# Substitutions in a nanobody directed at YhbY

The target was the ribosome assembly RNA-binding protein YhbY: MKLIAKQRQFLKGLGHSLKPVIQVGKDGLSESVLSSISKALDDHELIKINVLETADLDRKIAPQLLASAVNAEVVQTLGRKILLFRRNKKKPKIQLPDTPELKDTREK

The starting binder was a nanobody: QVQLQESGGGLVQAGGSLRLSCAASGSPLSLYFTTWYRQAPGKQREWVATMLPDGSTYYASSVEGRFTLSRDNAKNTVYLQMNSLKPEDTAVYYCNLIGNLRNYWGQGTQVTVSS

Backbone model:
């Protein structure tokens, strides 16, 4: 799901007070780390990750790589903190502004 | 399952060039982040360059301007063109695919740059 600017701004506001729920360290993006992040996204949809210096991930690519690895969107990057969003289609948690829930667009 | 095969490594003199290949089977590369890492003896593995599914590329500062990623979708292969090679580029180079909770690694190809 691609976030539009209004939705991204809304999520930034929600994420402002979040504390990082996962630290990505020297183990990098191992499958166990990815599984932990994916579970947190299922539980909360919006999470903050702290990518530690020891992670050996370049800051230019870490947000995009992390988001791709767990099939999420980057909402915000602030230093080593990355705010990720992934819609839980089965059990949605966050109501996005301008969500395309128009009945005609969902109808095939 | 995705399988990766790196090739194109070898011995080259400083200032020379090599082109590494990462050929994938089992799934299109265009579904994944394709990343090259390298590891020199006794050192931690180092990120080198990444190509996104849309073809966008990013490089470590130590290789930017010297290394170039490209992709051939018909051959399901990503290339790393390495120019102006330096002895500090000596390492085993690994191809990595990451996406949708999967993290696949190749076995690596040795690059040795002599002075």
């Amino acid at each position: 799901m691609k976030l539009i600017a209004k939705q991204r701004q809304f999520l930034k506001g929600l994420g402002h007070s979040l504390k990082p729920v996962i630290q990505v360290g020297k183990d990098g993006l191992s499958e166990s780390v990815l599984s932990s992040i994916s579970k947190a996204l299922d539980d909360h949809e919006l999470i903050k990750i702290n990518v530690l210096e020891t992670a050996d991930l370049d800051r230019k690519i870490a947000p995009q790589l992390l988001a791709s690895a767990v099939n999420a969107e980057v909402v915000q990057t602030l230093g080593r903190k990355i705010l990720l969003f992934r819609r839980n289609k089965k059990k949605p948690k966050i109501q996005l502004p301008d969500t395309p829930e128009l009945k005609d667009t969902r109808e095939k | 399952q995705v399988q990766l095969q790196e090739s194109g490594g070898g011995l080259v003199q400083a200032g020379g060039s090599l082109r590494l290949s990462c050929a994938a089977s089992g799934s299109p590369l265009s579904l994944y982040f394709t990343t090259w890492y390298r590891q020199a003896p006794g050192k931690q593995r180092e990120w080198v360059a990444t190509m996104l599914p849309d073809g966008s590329t990013y490089y470590a500062s130590s290789v930017e301007g010297r290394f170039t990623l490209s992709r051939d979708n018909a051959k399901n292969t990503v290339y790393l063109q390495m120019n102006s090679l330096k002895p500090e580029d000596t390492a085993v180079y690994y191809c990595n695919l990451i996406g949708n909770l999967r993290n696949y690694w190749g076995q690596g190809t040795q690059v040795t740059v002599s002075s």

The site comprised two helical stretches of the target and their adjoining loops. Binder CDR3 lay against target L29, S38, L65, A69 and V70, while CDR1, CDR2 and framework W47 covered the region from target D58 to S68. Numbering is sequential along each chain, and residues belong to the binder unless marked as the target's.

All structures and effects described here were computed, not measured. Each round was compared with the parent, the best design up to that point.

## Round 1: positions 101 and 103

The substitutions were L to V at position 101 and N to H at position 103, both in CDR3. L101 had rested on target S38 and V70, with a backbone hydrogen bond to target A69. N103 had hydrogen-bonded to the target L29 backbone. With the pair in place, predicted affinity fell sharply. No reliable pose emerged to explain the loss, and the parent was kept.

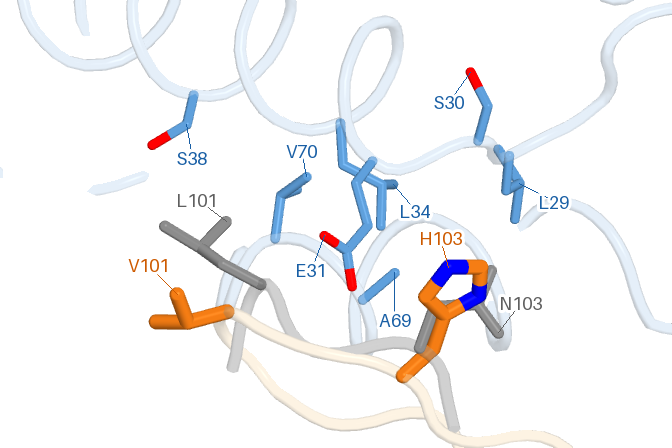
L to V at 101 and N to H at 103, overlaid on the parent's pose near target L29, S38, A69 and V70, with old side chains gray, new ones orange and target residues blue. Throughout, dashed lines are the polar contacts of just the one model drawn; the text follows the consensus of the predictions, so the two can differ.

## Round 2: positions 33 and 50

This round combined F to L at position 33 (CDR1) with T to Y at position 50 (CDR2). F33 had contacted target Q64, L65 and S68, and T50 target I61. Given these substitutions, predicted binding rose greatly, and the variant became the parent. Both positions kept their partners. Y58 left target I61, while W47 and N100 gained hydrogen bonds to target D58 and A69, respectively. Redistributing bulk may have improved the fit against the helix.

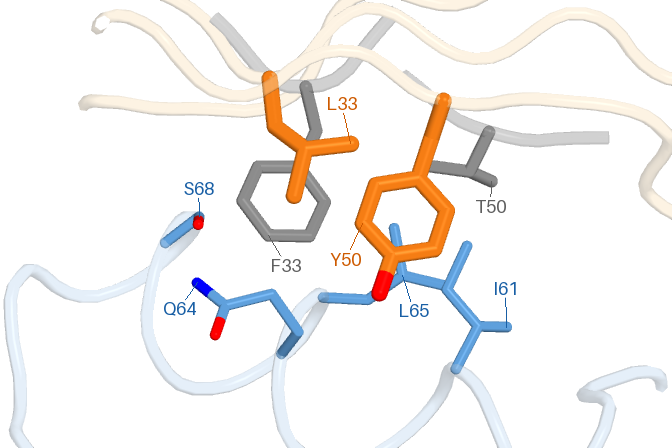
F to L at 33 and T to Y at 50, beside target I61, Q64, L65 and S68.

## Round 3: positions 28, 101 and 103

P to T at position 28, a CDR1 site without steady contact, accompanied L to V at 101 and N to H at 103, which had faced target S38, V70 and L29. Here predicted binding held about steady, and the parent stayed. In a shifted pose, V101 met target L34 and S35, and H103 added contacts with target E31. L33 lost target Q64 and S68, so gains and losses perhaps cancelled.

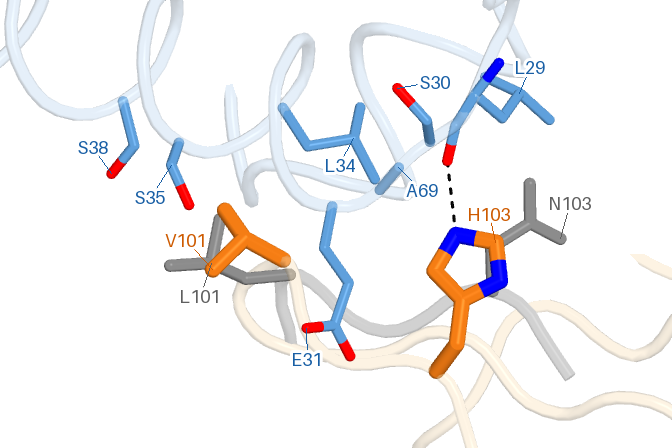
L to V at 101 and N to H at 103, near target L29, E31, L34 and S35.

## Round 4: position 99

The substitution was G to L at position 99, where the CDR3 glycine had grazed target S68 and A69. The variant was predicted to bind much more weakly and was dropped. L99 found no steady partner, the pose moved, and W47 lost its bond to target D58. This parent's loop may have accommodated the side chain poorly.

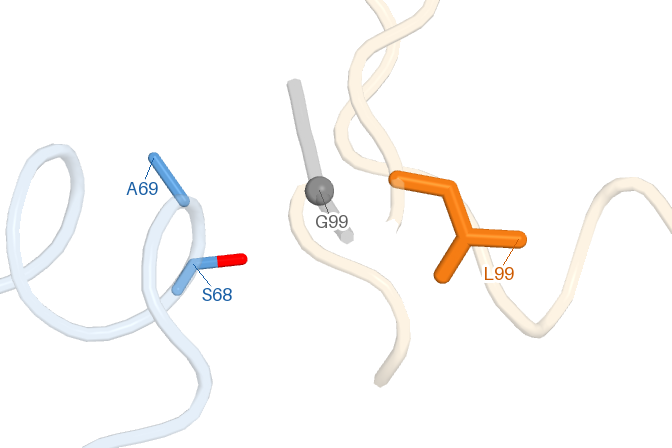
G to L at 99, near target S68 and A69.

## Round 5: positions 50, 101 and 103

Y to T at position 50 replaced the ring touching target I61, alongside L to V at 101 and N to H at 103, opposite target S38, V70 and L29. The set likely made a looser binder, so the parent remained. T50 touched target L65 instead, and N100 lost its bond to target A69. Comparison with round 3 suggested that tyrosine covered this hydrophobic patch better, although position 28 also differed.

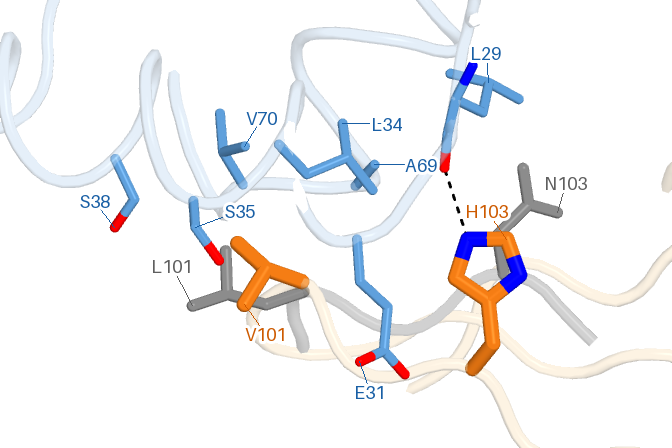
L to V at 101 and N to H at 103, near target L29, E31, L34 and A69.

## Round 6: position 101

L to V at position 101 was made alone, shortening the side chain that lay on target S38 and V70. Predicted affinity fell, and the parent was retained. V101 reached target L34 and kept its backbone bond, but lost target S38. The pose shifted and L33 lost target Q64 and S68, which may account for the cost.

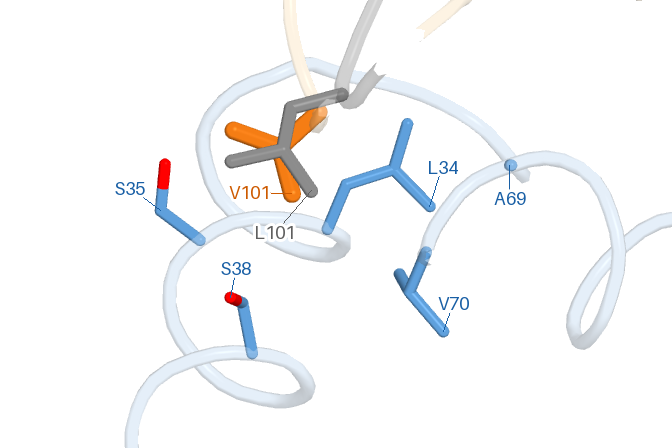
L to V at 101, among target L34, S38, A69 and V70.

## Round 7: positions 56, 101 and 103

S to T at position 56, a CDR2 site with no steady partner, joined L to V at 101 and N to H at 103, which had touched target S38, V70 and L29. Predicted binding rose, and all three substitutions were carried forward. V101 met target L34, Y50 added target L65, and H103 kept the bond to target L29 while gaining packing and a backbone bond with target E31. T56 made no steady contact, so the interface did not explain the advantage over round 3.

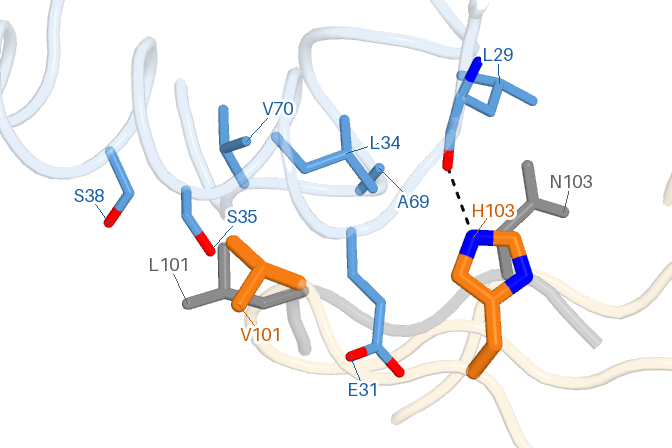
L to V at 101 and N to H at 103, beside target L29, E31, L34 and A69.

## Round 8: positions 53 and 101

The substitutions were P to T at position 53 (CDR2) and V to R at position 101. P53 had brushed target S68, and V101 had contacted target L34 and A69. Here the pair lowered predicted binding and was not kept. R101 spread across target L34, S35 and S38 but lacked the backbone bond to target A69, a plausible source of the loss.

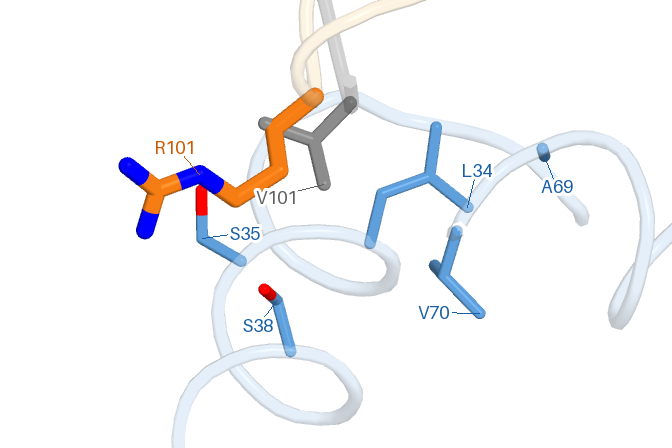
V to R at 101, near target L34, S35, S38 and A69.

## Round 9: position 103

H to M at position 103 replaced a residue bonded to target L29 and E31. This variant was predicted to be a far weaker binder, leaving the parent unchanged. M103 lay against target S30 and E31, but the bond to the target L29 backbone disappeared. Methionine lacks the side-chain donor of histidine or asparagine, which probably mattered.

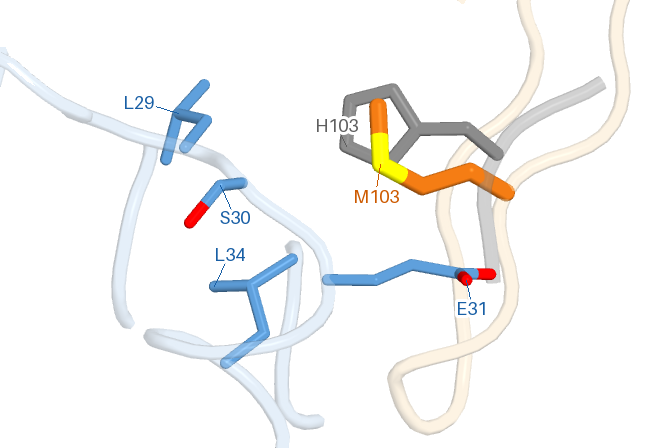
H to M at 103, beside target L29, S30 and E31.

## Round 10: positions 98 and 102

I to V at position 98 was paired with R to N at position 102, both in CDR3. I98 had sat against target L29 and A69, and R102 had skimmed target E31. The pair likely made binding far looser and was discarded. No dependable pose resulted, so lost hydrophobic bulk and lost charge both remained possible causes.

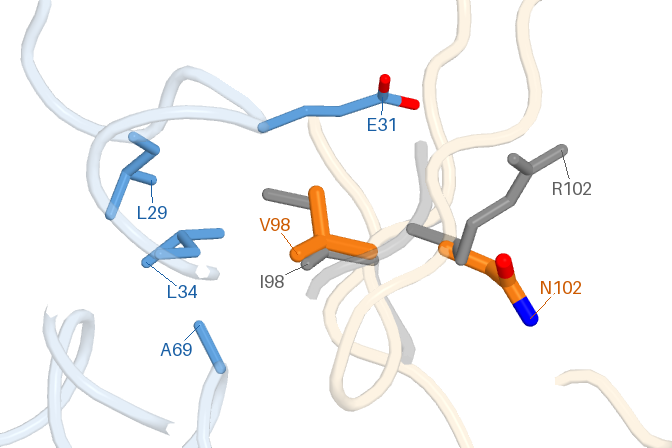
I to V at 98 and R to N at 102, near target L29, E31 and A69.

## Round 11: positions 100 and 101

N to S at position 100, marginally touching target A69, accompanied V to R at position 101, which had engaged target L34 and A69. Predicted affinity fell steeply, and the parent stood. S100 took over backbone bonding to target A69, R101 merely grazed target E31, and I98 lost target A69. As in round 8, a long, charged side chain seemed ill suited to position 101.

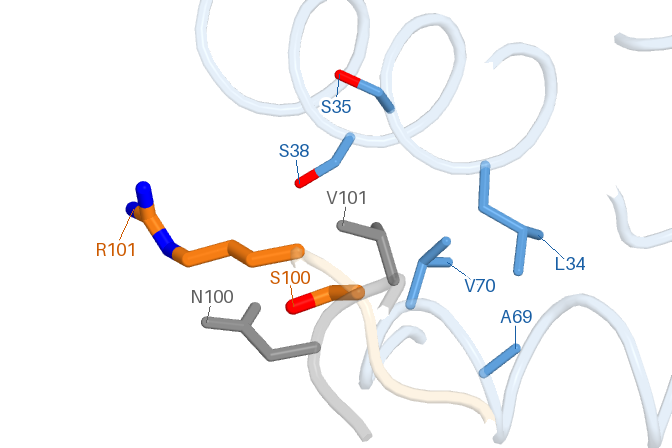
N to S at 100 and V to R at 101, near target L34 and A69.

## Round 12: positions 33 and 52

The substitutions were L to D at position 33 and L to M at position 52 (CDR2), whose leucines had contacted target L65 and Q64, respectively. Predicted binding dropped sharply, and neither was kept. The model gave no trustworthy pose. Burying a carboxylate against target L65 would be costly, although methionine may also have contributed.

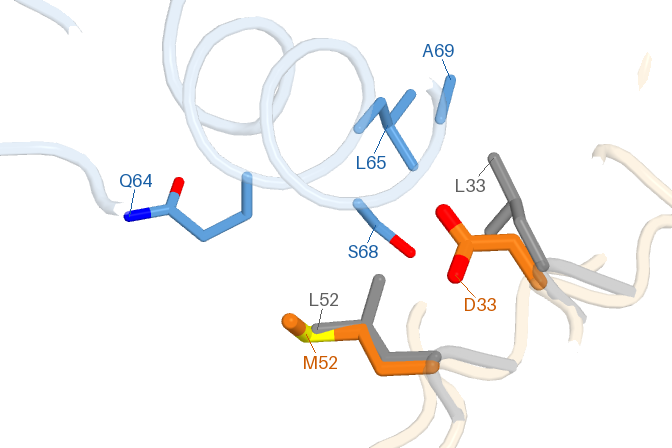
L to D at 33 and L to M at 52, overlaid on the parent's pose near target Q64 and L65.

## Round 13: position 53

P to Y at position 53 replaced a residue that only brushed target S68. Here the substitution greatly lowered predicted binding and was rejected. No convincing pose formed. Proline may have held CDR2 in shape, or the ring may have been too large.

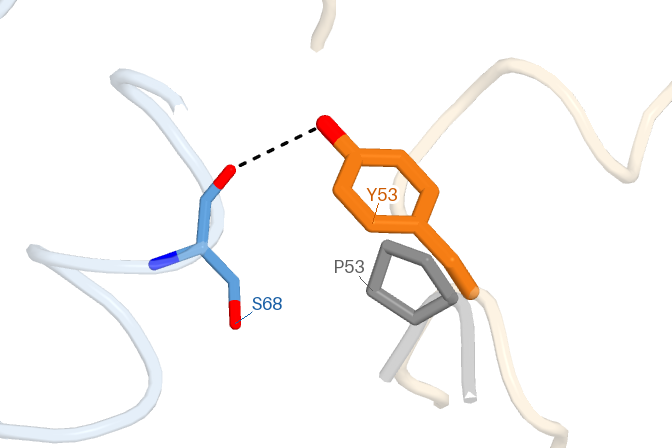
P to Y at 53, near target S68.

## Round 14: position 33

L to F at position 33 restored the original residue where leucine had touched target L65. The variant was predicted to be much weaker, and L33 stayed. Its pose was uncertain, but with Y50 present, a second ring may have crowded the helix.

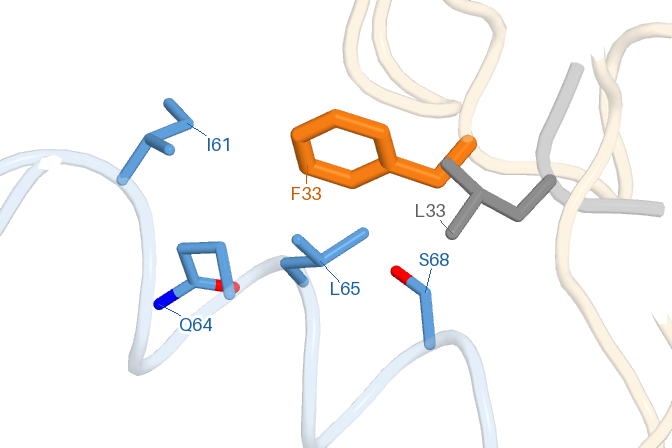
L to F at 33, near target I61, Q64, L65 and S68.

## Round 15: position 99

G to L at position 99, where glycine lightly touched target A69, was now made in the parent carrying T56, V101 and H103. It likely made a tighter binder and was carried forward. L99 itself still only grazed the target, but I98 gained target L34 and R102 formed a salt bridge with target E31. The contrast with round 4 suggested an indirect effect on loop shape that depended on the surrounding sequence.

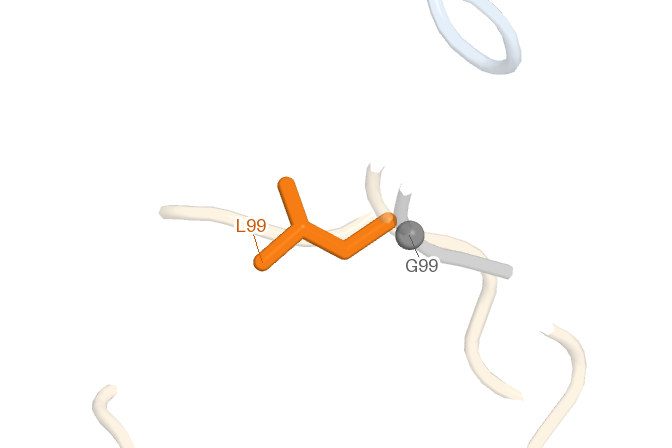
G to L at 99, with no target residue close enough to be drawn.

## Round 16: positions 58, 98 and 103

This round combined Y to E at position 58 (CDR2), I to L at position 98 and H to N at position 103. Y58 had contacted target I61, I98 target L29, L34 and A69, and H103 target L29 and E31. Predicted affinity fell sharply, and the parent was kept. Without a reliable pose no single cause could be assigned, though glutamate would be a poor partner for target I61.

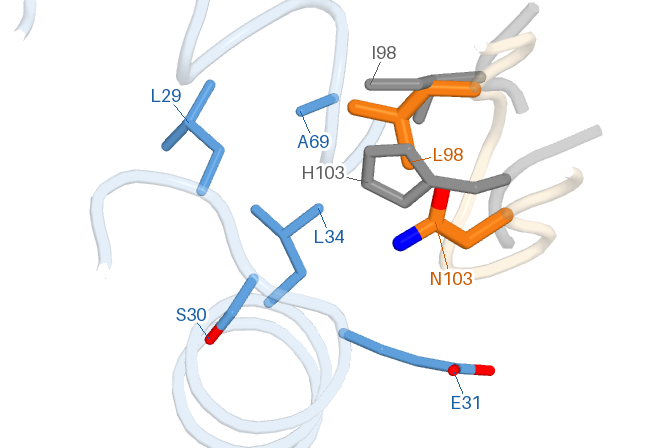
I to L at 98 and H to N at 103, near target L29, E31, L34 and A69.

## Round 17: positions 33 and 101

The substitutions were L to V at position 33 and V to S at position 101, which had touched target L65 and L34, respectively. Predicted binding dropped, and the parent remained. Both positions kept these partners and V33 added target S68, but I98 lost target L34. The smaller side chains may have weakened hydrophobic packing.

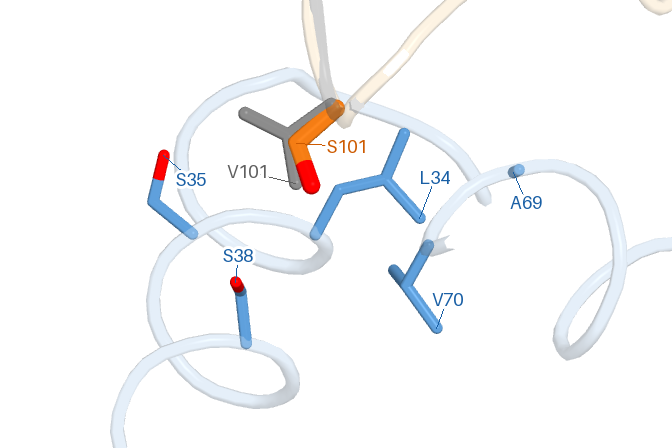
V to S at 101, near target L34 and A69.

## What the target favors

The best design came from round 15. It carried the substitutions to L33, Y50, T56, L99, V101 and H103, and was predicted to bind far better than the starting nanobody.

Its sequence was: QVQLQESGGGLVQAGGSLRLSCAASGSPLSLYLTTWYRQAPGKQREWVAYMLPDGTTYYASSVEGRFTLSRDNAKNTVYLQMNSLKPEDTAVYYCNLILNVRHYWGQGTQVTVSS

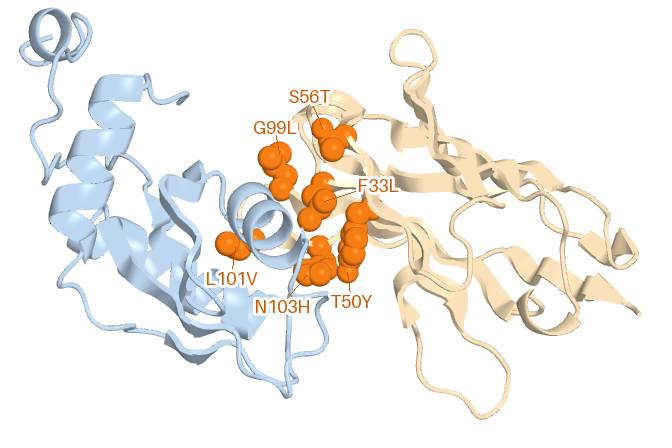
The final complex, with the target pale blue, the binder pale orange and side chains differing from the start as orange spheres.

The predictions favored hydrophobic coverage of target L29, L34, I61, L65 and A69. Aromatic W47, Y50 and Y58 gathered at target I61, with the aliphatic L33 and L52 against target L65 and Q64. I98 and V101 shared target L34, and the V101 backbone bonded to target A69. At the polar edge, the favored design placed a hydrogen-bond donor at 103 for the target L29 backbone and a positive charge at 102 for target E31.

The predictions disfavored phenylalanine at 33 in the presence of Y50, tyrosine at 53 and methionine at 103. Variants with charge at 33, 58 or 101 also fared poorly, although each carried other substitutions. L99 and the V101 and H103 pair were favored only in certain sequences, so each needed to be judged in the parent that would carry it.